# Editing a helical minibinder against FlgG

The starting design was a 93-residue minibinder that laid two helices against a mostly helical surface of FlgG, a flagellar biosynthesis protein from Rhodospirillales. Nothing here was measured: structures and effects alike are predictions.

Target sequence: MIQGFSISVSGLMAQSKRLAVSADNVANMRSRGVDPEGPAEQPGAYRPQRVVDVTAGGGGVRGEVRPIAPASVETYEPSSPDADAEGRVNRPNVNLAEELVTQIQAQRAYEANAAAIRTQDEVTESLLDIKS

Starting design: DEEILEFIMERLEVLISFMKGHPGMYRRLKRYKEVLEENPREVRKYLKKFIDEFLKETKPFMQKNKERLLENIAEYAGEEEEEEERRRRRRRR

Predicted complex (target, then binder):
């Protein structure tokens, strides 16, 4: 009983985090991408991220933020002030279609977990009414 | 009885663990735990309250993140269309 509650709560929180990370990725699609030939620290470069599920204590899962690999892709943007002599720019490795799919899946999973929590709340309330 | 109280306290601990990043709700949930530890007969008074408060706090965050994501996607798509149109016009001149 408590294990199912923990699973539902962890799943619900992971979906909100998944949307937040996805929104950050999209907001930064036009930011400077990591130069794979450059130094390890590149201030101002955006490293896109995604949420992965990891096992949490108590039998649930928690969403953990991890970097996407490769962190950047090379694009042709000759009018960009960041472009090299050949008009090439490194941009964060973000796929817009995948981020839209993430929205749909996260919304559905959030609703399922919220419903599970509400059902468990109703069961507990019924048990207390019976005992009283 | 003692089993119901113990069951509720375990659920409260789960919620507290997930709300560490939300200081207001975290403090409120910890206060509920303290009150129940001192007044175990009050369990029925707080049973539905902290579940309702938890769900009430998370739903707006989910909706806000969804809206932010969709707005960012729409803005990006619109900017791409405008930039491509400007490039086409310059090439024809």
């Amino acid at each position: 009983m408590i294990q199912g509650f923990s699973i539902s709560v962890s799943g619900l929180m992971a979906q909100s985090k998944r949307l937040a990370v996805s929104a950050d990725n999209v907001a930064n699609m036009r930011s400077r991408g990591v130069d794979p030939e450059g130094p390890a620290e590149q201030p101002g470069a955006y490293r896109p991220q995604r949420v992965v599920d990891v096992t949490a204590g108590g039998g649930g899962v928690r969403g953990e933020v991890r970097p996407i690999a490769p962190a950047s892709v090379e694009t042709y943007e000759p009018s960009s002030p960041d472009a090299d002599a050949e008009g090439r720019v490194n941009r964060p490795n973000v796929n817009l279609a995948e981020e839209l799919v993430t929205q749909i899946q996260a919304q559905r999973a959030y609703e399922a977990n919220a419903a599970a929590i509400r059902t468990q709340d109703e069961v507990t309330e019924s048990l207390l009414d019976i005992k009283s | 009885d003692e089993e119901i109280l113990e069951f509720i306290m375990e659920r409260l601990e789960v919620l507290i663990s997930f709300m560490k990043g939300h200081p207001g709700m975290y403090r409120r949930l910890k206060r509920y735990k303290e009150v129940l530890e001192e007044n175990p007969r009050e369990v029925r008074k707080y049973l539905k309250k902290f579940i309702d408060e938890f769900l009430k706090e998370t739903k707006p965050f989910m909706q806000k993140n969804k809206e932010r994501l969709l707005e960012n996607i729409a803005e990006y798509a619109g900017e791409e269309e405008e930039e491509e149109e400007r490039r086409r016009r310059r090439r024809r001149r």

Binder helix 1 covered the target's N-terminal residues, including Ile2, Phe5 and Val9. The long helix 3 ran from target Thr124, past Tyr110 and Leu19, to Arg30, mixing hydrophobic packing with hydrogen bonds and salt bridges. Each variant was built on and compared with the template, the best design up to that point.

## 1. M62E

M62E, in helix 3, was predicted to weaken binding greatly. Met62 had nestled among target Gln15, Ser16, Leu19, Ala106, Gln107 and Tyr110, whereas the variant could not be placed reliably. Burying a carboxylate among these uncharged residues probably cost too much desolvation.

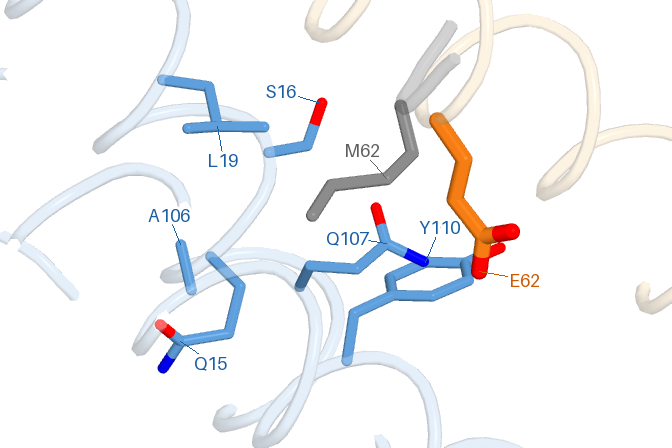
M62E on the template's pose, with the old side chain gray, the new one orange, and target Gln15, Ser16, Leu19, Ala106, Gln107 and Tyr110 blue. In every panel, a dashed line is a polar contact in that particular model; the text counts only contacts that most of the models share.

## 2. L15K

With L15K, in helix 1, predicted affinity was much lower. Leu15 had rested against target Phe5 and Val9, and no dependable complex emerged with lysine. Neither target side chain can solvate a charge, a likely reason for the loss.

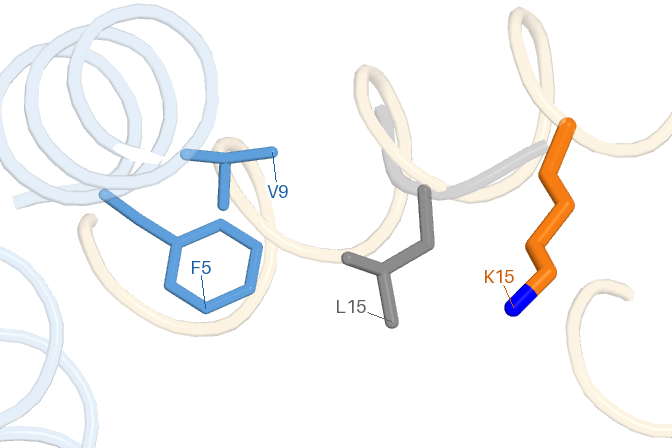
L15K on the template's pose, beside target Phe5 and Val9.

## 3. R11I, R44A and R68K

Combining R11I, R44A and R68K had a strongly negative predicted effect. Binder Arg11 had lain against target Ile2 and Phe5, Arg44 had grazed Leu128, and Arg68 had touched Ala23 while pairing with Asp24. The variant's position was uncertain, and the loss could not be assigned to any one arginine.

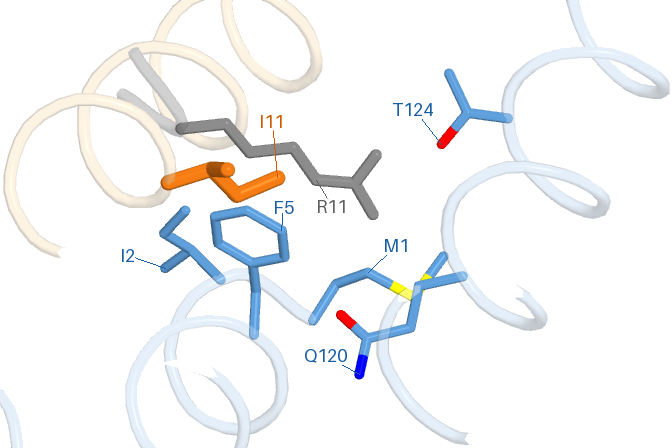
R11I on the template's pose, with target Met1, Ile2, Phe5, Gln120 and Thr124.

## 4. L69K

L69K was expected to reduce affinity sharply. Leu69, in helix 3, had fitted between target Ser22, Ala23, Val26 and Gln103, and the lysine variant found no convincing orientation. This enclosed site seemed to need a nonpolar occupant.

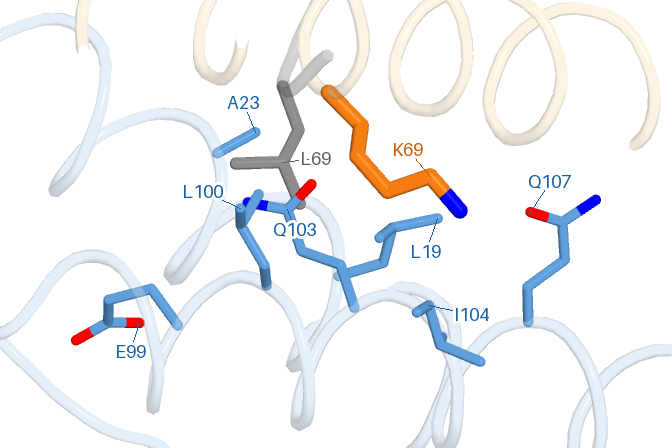
L69K near target Leu19, Ala23, Glu99 and Gln103.

## 5. L47M

Predicted binding was improved by L47M, early in helix 3. Leucine had contacted only target Thr124; methionine kept that contact and added Glu125 and Leu128, plausibly because its longer, flexible chain could follow the helix surface. Binder Arg11 also picked up target Gln120. This variant became the template.

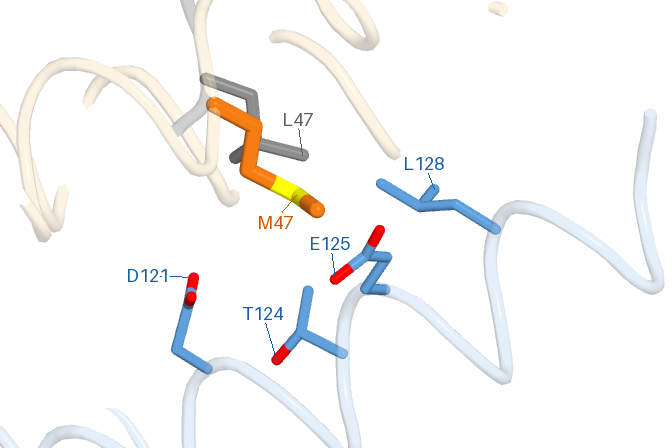
L47M with target Asp121, Thr124, Glu125 and Leu128.

## 6. R44A

For R44A alone, predicted affinity was lower. In the new template, Arg44 had formed a salt bridge with target Asp129, hydrogen-bonded to the Leu128 backbone and touched Ser132. Alanine merely brushed Leu128 and Ile130. Binder Met47 also lost target Glu125 and Leu128, and Leu15 lost Val9, suggesting that the arginine helped seat its neighbours. The edit was dropped.

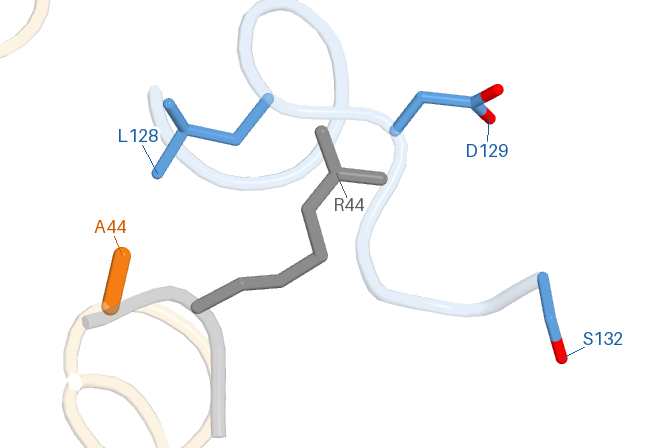
R44A with target Leu128, Asp129 and Ser132.

## 7. L55Q, T58L and L69K

L55Q, T58L and L69K together were predicted to weaken binding severely, leaving no trustworthy complex. Binder Leu55 had covered target Ala114, Ile117 and Arg118, while Thr58 had touched Leu12 and hydrogen-bonded to Tyr110. Since L69K had already been damaging by itself, this variant said little about the other two edits.

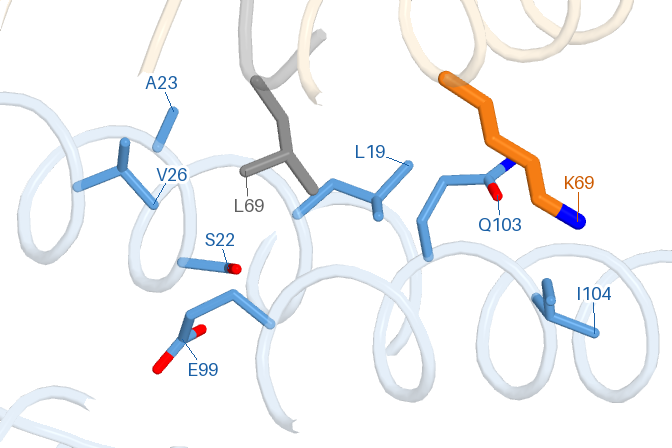
L69K on the template's pose, among target Ser22, Ala23, Val26 and Gln103.

## 8. K59D

The predicted effect of K59D, midway along helix 3, was strongly negative, and the binding mode became uncertain. Lys59 had hydrogen-bonded to target Tyr110 through its backbone, which aspartate could also do, so the contacts did not explain the result. Aspartate's poor helix propensity may have contributed.

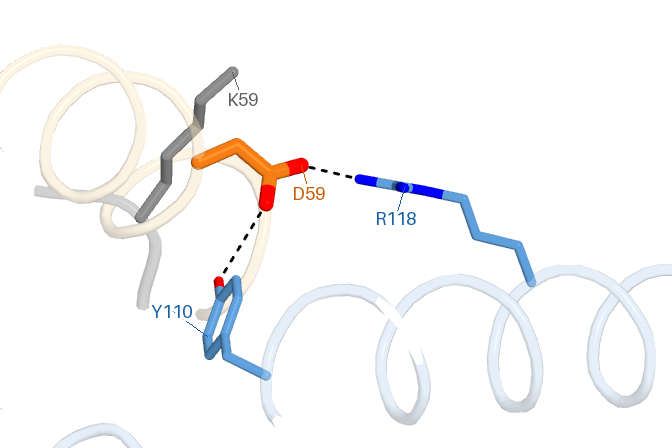
K59D with target Tyr110 and Arg118.

## 9. I51K

I51K, also in helix 3, was expected to reduce affinity substantially. Ile51 had sat against target Phe5 and Asp121; the variant had no well-defined placement. Although lysine might have paired with the aspartate, nonpolar cover for the phenyl ring apparently mattered more.

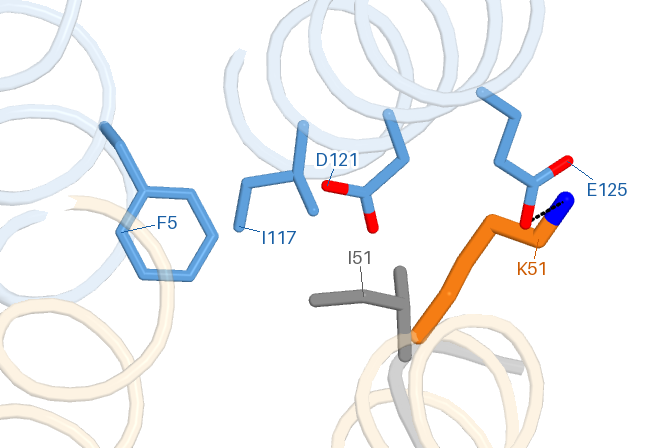
I51K with target Phe5, Ile117, Asp121 and Glu125.

## 10. F7Q

F7Q, in helix 1, was predicted to strengthen binding. Phe7 had leaned on target Met1 and Thr124, while glutamine only skimmed Ile2 and Thr124. Elsewhere, binder Ile4 gained target Leu127, and binder Asp52 no longer sat close to the like-charged target Asp121. Removing the ring may have let the helices settle more comfortably. The template now carried L47M and F7Q.

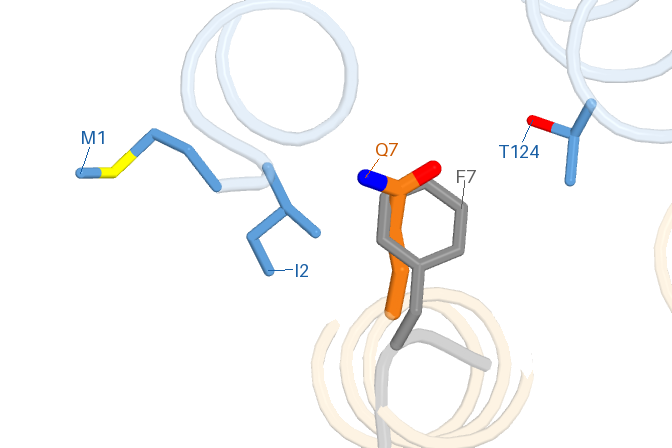
F7Q with target Met1, Ile2 and Thr124.

## 11. D1Q, F18M and K66T

Predicted binding was reduced with D1Q, F18M and K66T. Binder residue 1 lost its faint contact with target Lys131, and Thr66 touched Gln103 as the lysine had. Met18 retained target Val9 and Ser10 but missed Met13, which the phenylalanine had reached. That lost packing was a possible cause, though no edit was isolated. None was kept.

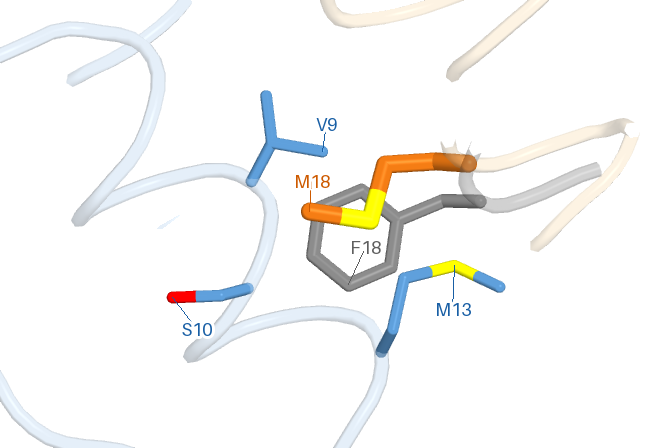
F18M with target Val9, Ser10 and Met13.

## 12. L15V, T58R and L70M

With L15V, T58R and L70M, predicted affinity was far lower. The shorter Val15 kept target Phe5 but lost Val9. Arg58 hydrogen-bonded to target Ser16, giving up threonine's contacts with Leu12 and Tyr110, and Met70 lost leucine's light touch on Leu100 and Gln103.

Binder Phe61 gained target Ala20, but Ile4, Val14 and Met47 each lost packing. The new contacts evidently did not offset the combined losses.

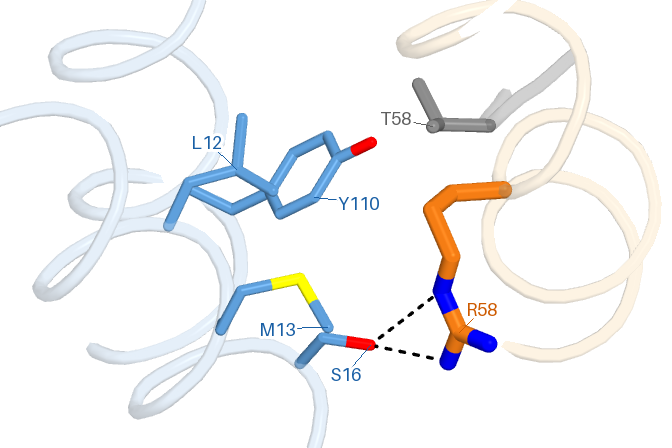
T58R with target Leu12, Met13, Ser16 and Tyr110.

## 13. K66M

K66M had a large negative predicted effect. Methionine lay against target Gln103 just as lysine had, so the direct contact offered no explanation. Binder Thr58 gained packing on target Tyr110, but Met62 lost Gln15, and Asn65 lost its hydrogen bonds to the side chain and backbone of Ser16. The edit may have shifted helix 3 enough to disturb this polar anchor.

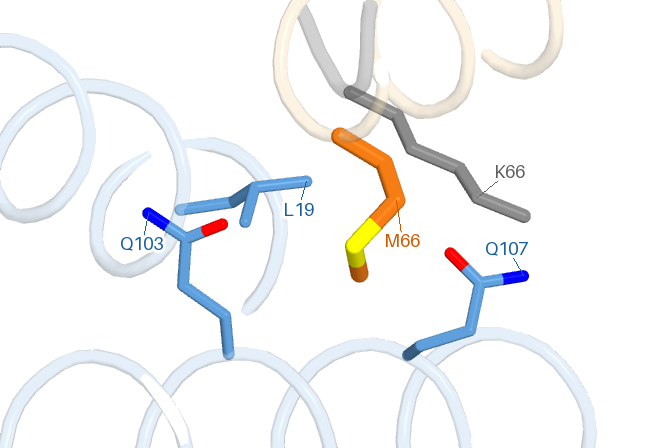
K66M with target Leu19, Gln103 and Gln107.

## 14. L55G

Predicted binding was greatly reduced by L55G, and the variant could not be positioned with confidence. Glycine left nothing to cover target Ala114, Ile117 and Arg118 in place of leucine. It probably also loosened helix 3, since glycine favors a flexible backbone.

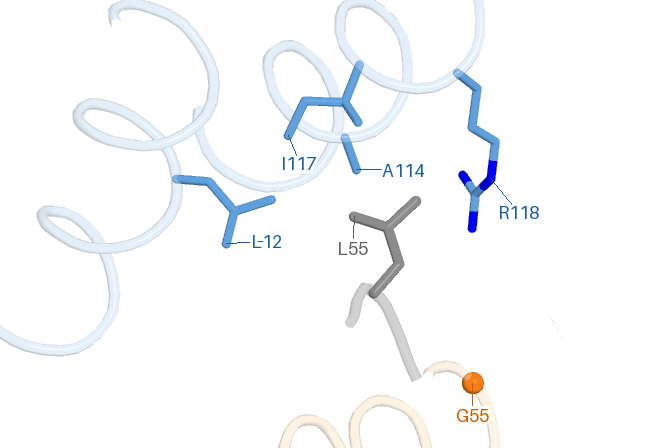
L55G on the template's pose, facing target Leu12, Ala114, Ile117 and Arg118.

## 15. D1S, Q7E and T58M

D1S, Q7E and T58M together were expected to enhance affinity. Ser1, like the aspartate, only grazed target Lys131. Glu7 made firmer contact than glutamine, lying against target Met1 and Ile2 and hydrogen-bonding to the Ile2 backbone. Met58 traded threonine's hydrogen bond to target Tyr110 for packing on Met13, while keeping Leu12.

Binder Met62 also gained target Ala106 and Lys66 gained Leu19, though Val14 lost Val9. A carboxylate suits exposed backbone amides and methionine suits a nonpolar patch, so either could have helped. All three edits entered the template.

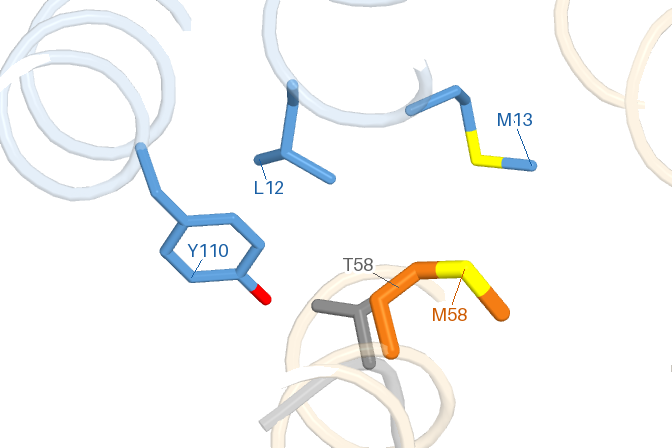
T58M with target Leu12, Met13 and Tyr110.

## 16. L15M, V43A and L69S

The predicted effect of L15M, V43A and L69S was strongly negative. Met15 held target Phe5 but not Val9, and Ala43 lost valine's marginal contact with Leu128. Ser69 hydrogen-bonded to target Gln103 but abandoned leucine's packing on Ser22, Ala23 and Val26.

Binder Tyr76 gained hydrogen bonds to the target backbone and Phe18 regained Met13, while Ile8 and Ile51 lost packing. Polar gains again seemed a poor exchange for hydrophobic contact, although the edits could not be separated.

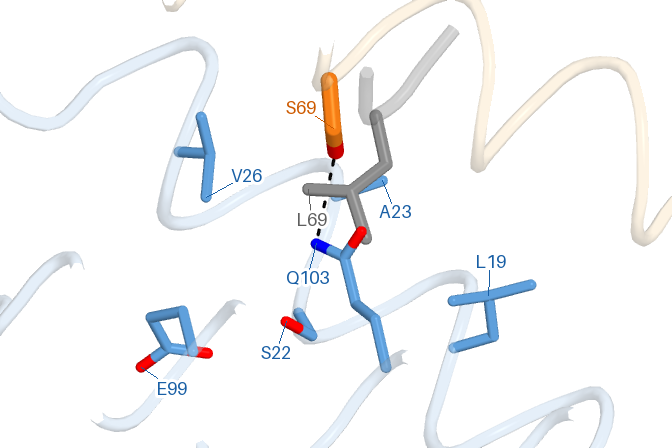
L69S with target Ser22, Ala23, Val26 and Gln103.

## 17. N72V

N72V was predicted to weaken binding markedly, with no reliable arrangement of the complex. Asn72, late in helix 3, had hydrogen-bonded to the backbone of target Ala23 while touching Val26 and Ala27. Valine cannot supply that bond, and its β-branch fits helices less well; either could explain the loss.

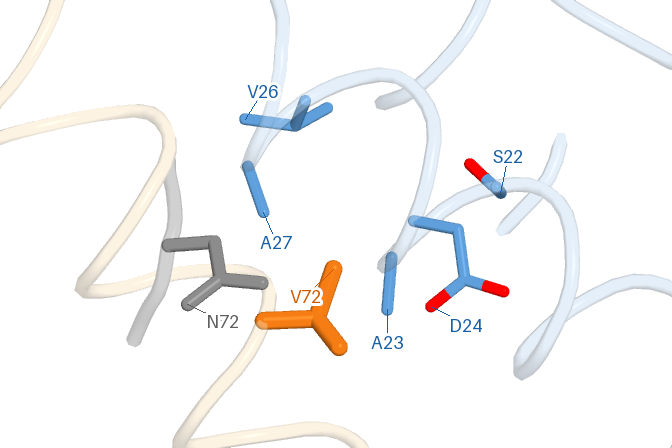
N72V on the template's pose, beside target Ala23, Val26 and Ala27.

## 18. F18L, L55N and E80K

For F18L, L55N and E80K, predicted affinity was much lower and the orientation unresolved. The edits removed an aromatic ring from target Val9 and Ser10, put a polar group opposite Ile117, and reversed a charge that had paired with Arg30. Each was a plausible liability, but their shares remained unknown.

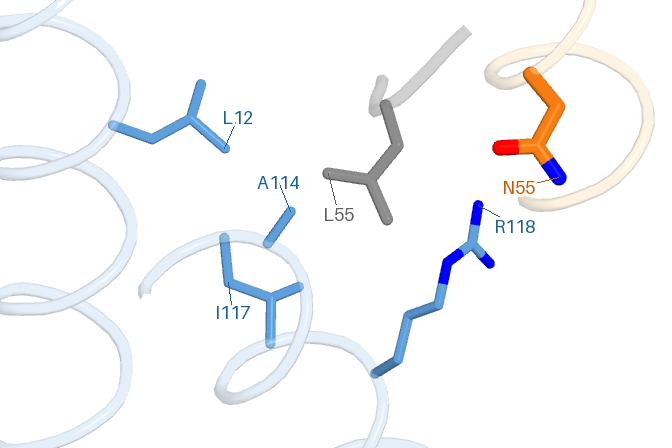
L55N on the template's pose, facing target Leu12, Ala114, Ile117 and Arg118.

## The resulting design

Variant 15 was the best overall. It differed from the start by D1S, F7E, L47M and T58M, with a confidently modelled interface and much higher predicted affinity.

Final design: SEEILEEIMERLEVLISFMKGHPGMYRRLKRYKEVLEENPREVRKYMKKFIDEFLKEMKPFMQKNKERLLENIAEYAGEEEEEEERRRRRRRR

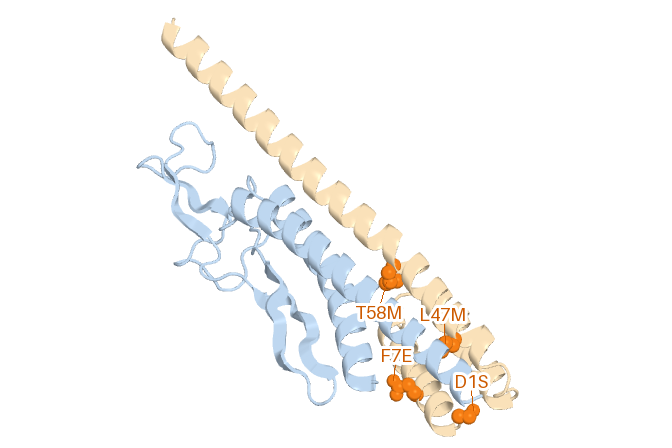
The final complex, with the target pale blue, the binder pale orange, and side chains that differ from the start as orange spheres.

## What this target wants from a binder

The predictions favored a long stripe of nonpolar binder side chains: Leu15 and Ile51 against target Phe5, Leu55 over Ile117, Met62 between Leu19 and Tyr110, and Leu69 beside Val26. Methionine was preferred to leucine at binder position 47, where it reached target Leu128. Met58 against target Leu12 and Met13, and Phe18 over Val9, also fitted this pattern, though neither position was tested alone.

Polar residues were favored at particular sites. Binder Arg44 paired with target Asp129, Asn72 bonded to the Ala23 backbone, and Asn65, never edited, held Ser16. Position 7 did better with glutamine than phenylalanine, and the best design had glutamate there. Lysine remained preferred at binder positions 59 and 66, for less clear reasons. Salt bridges to target Asp24, Arg30 and Arg118 were present in the final model but were not individually tested.

The predictions argued against placing charges in the nonpolar stripe, shrinking its side chains, or replacing the polar anchors with nonpolar residues. More hydrophobicity was not always favored: the useful side chain was the one that suited its own patch and left its neighbours well seated.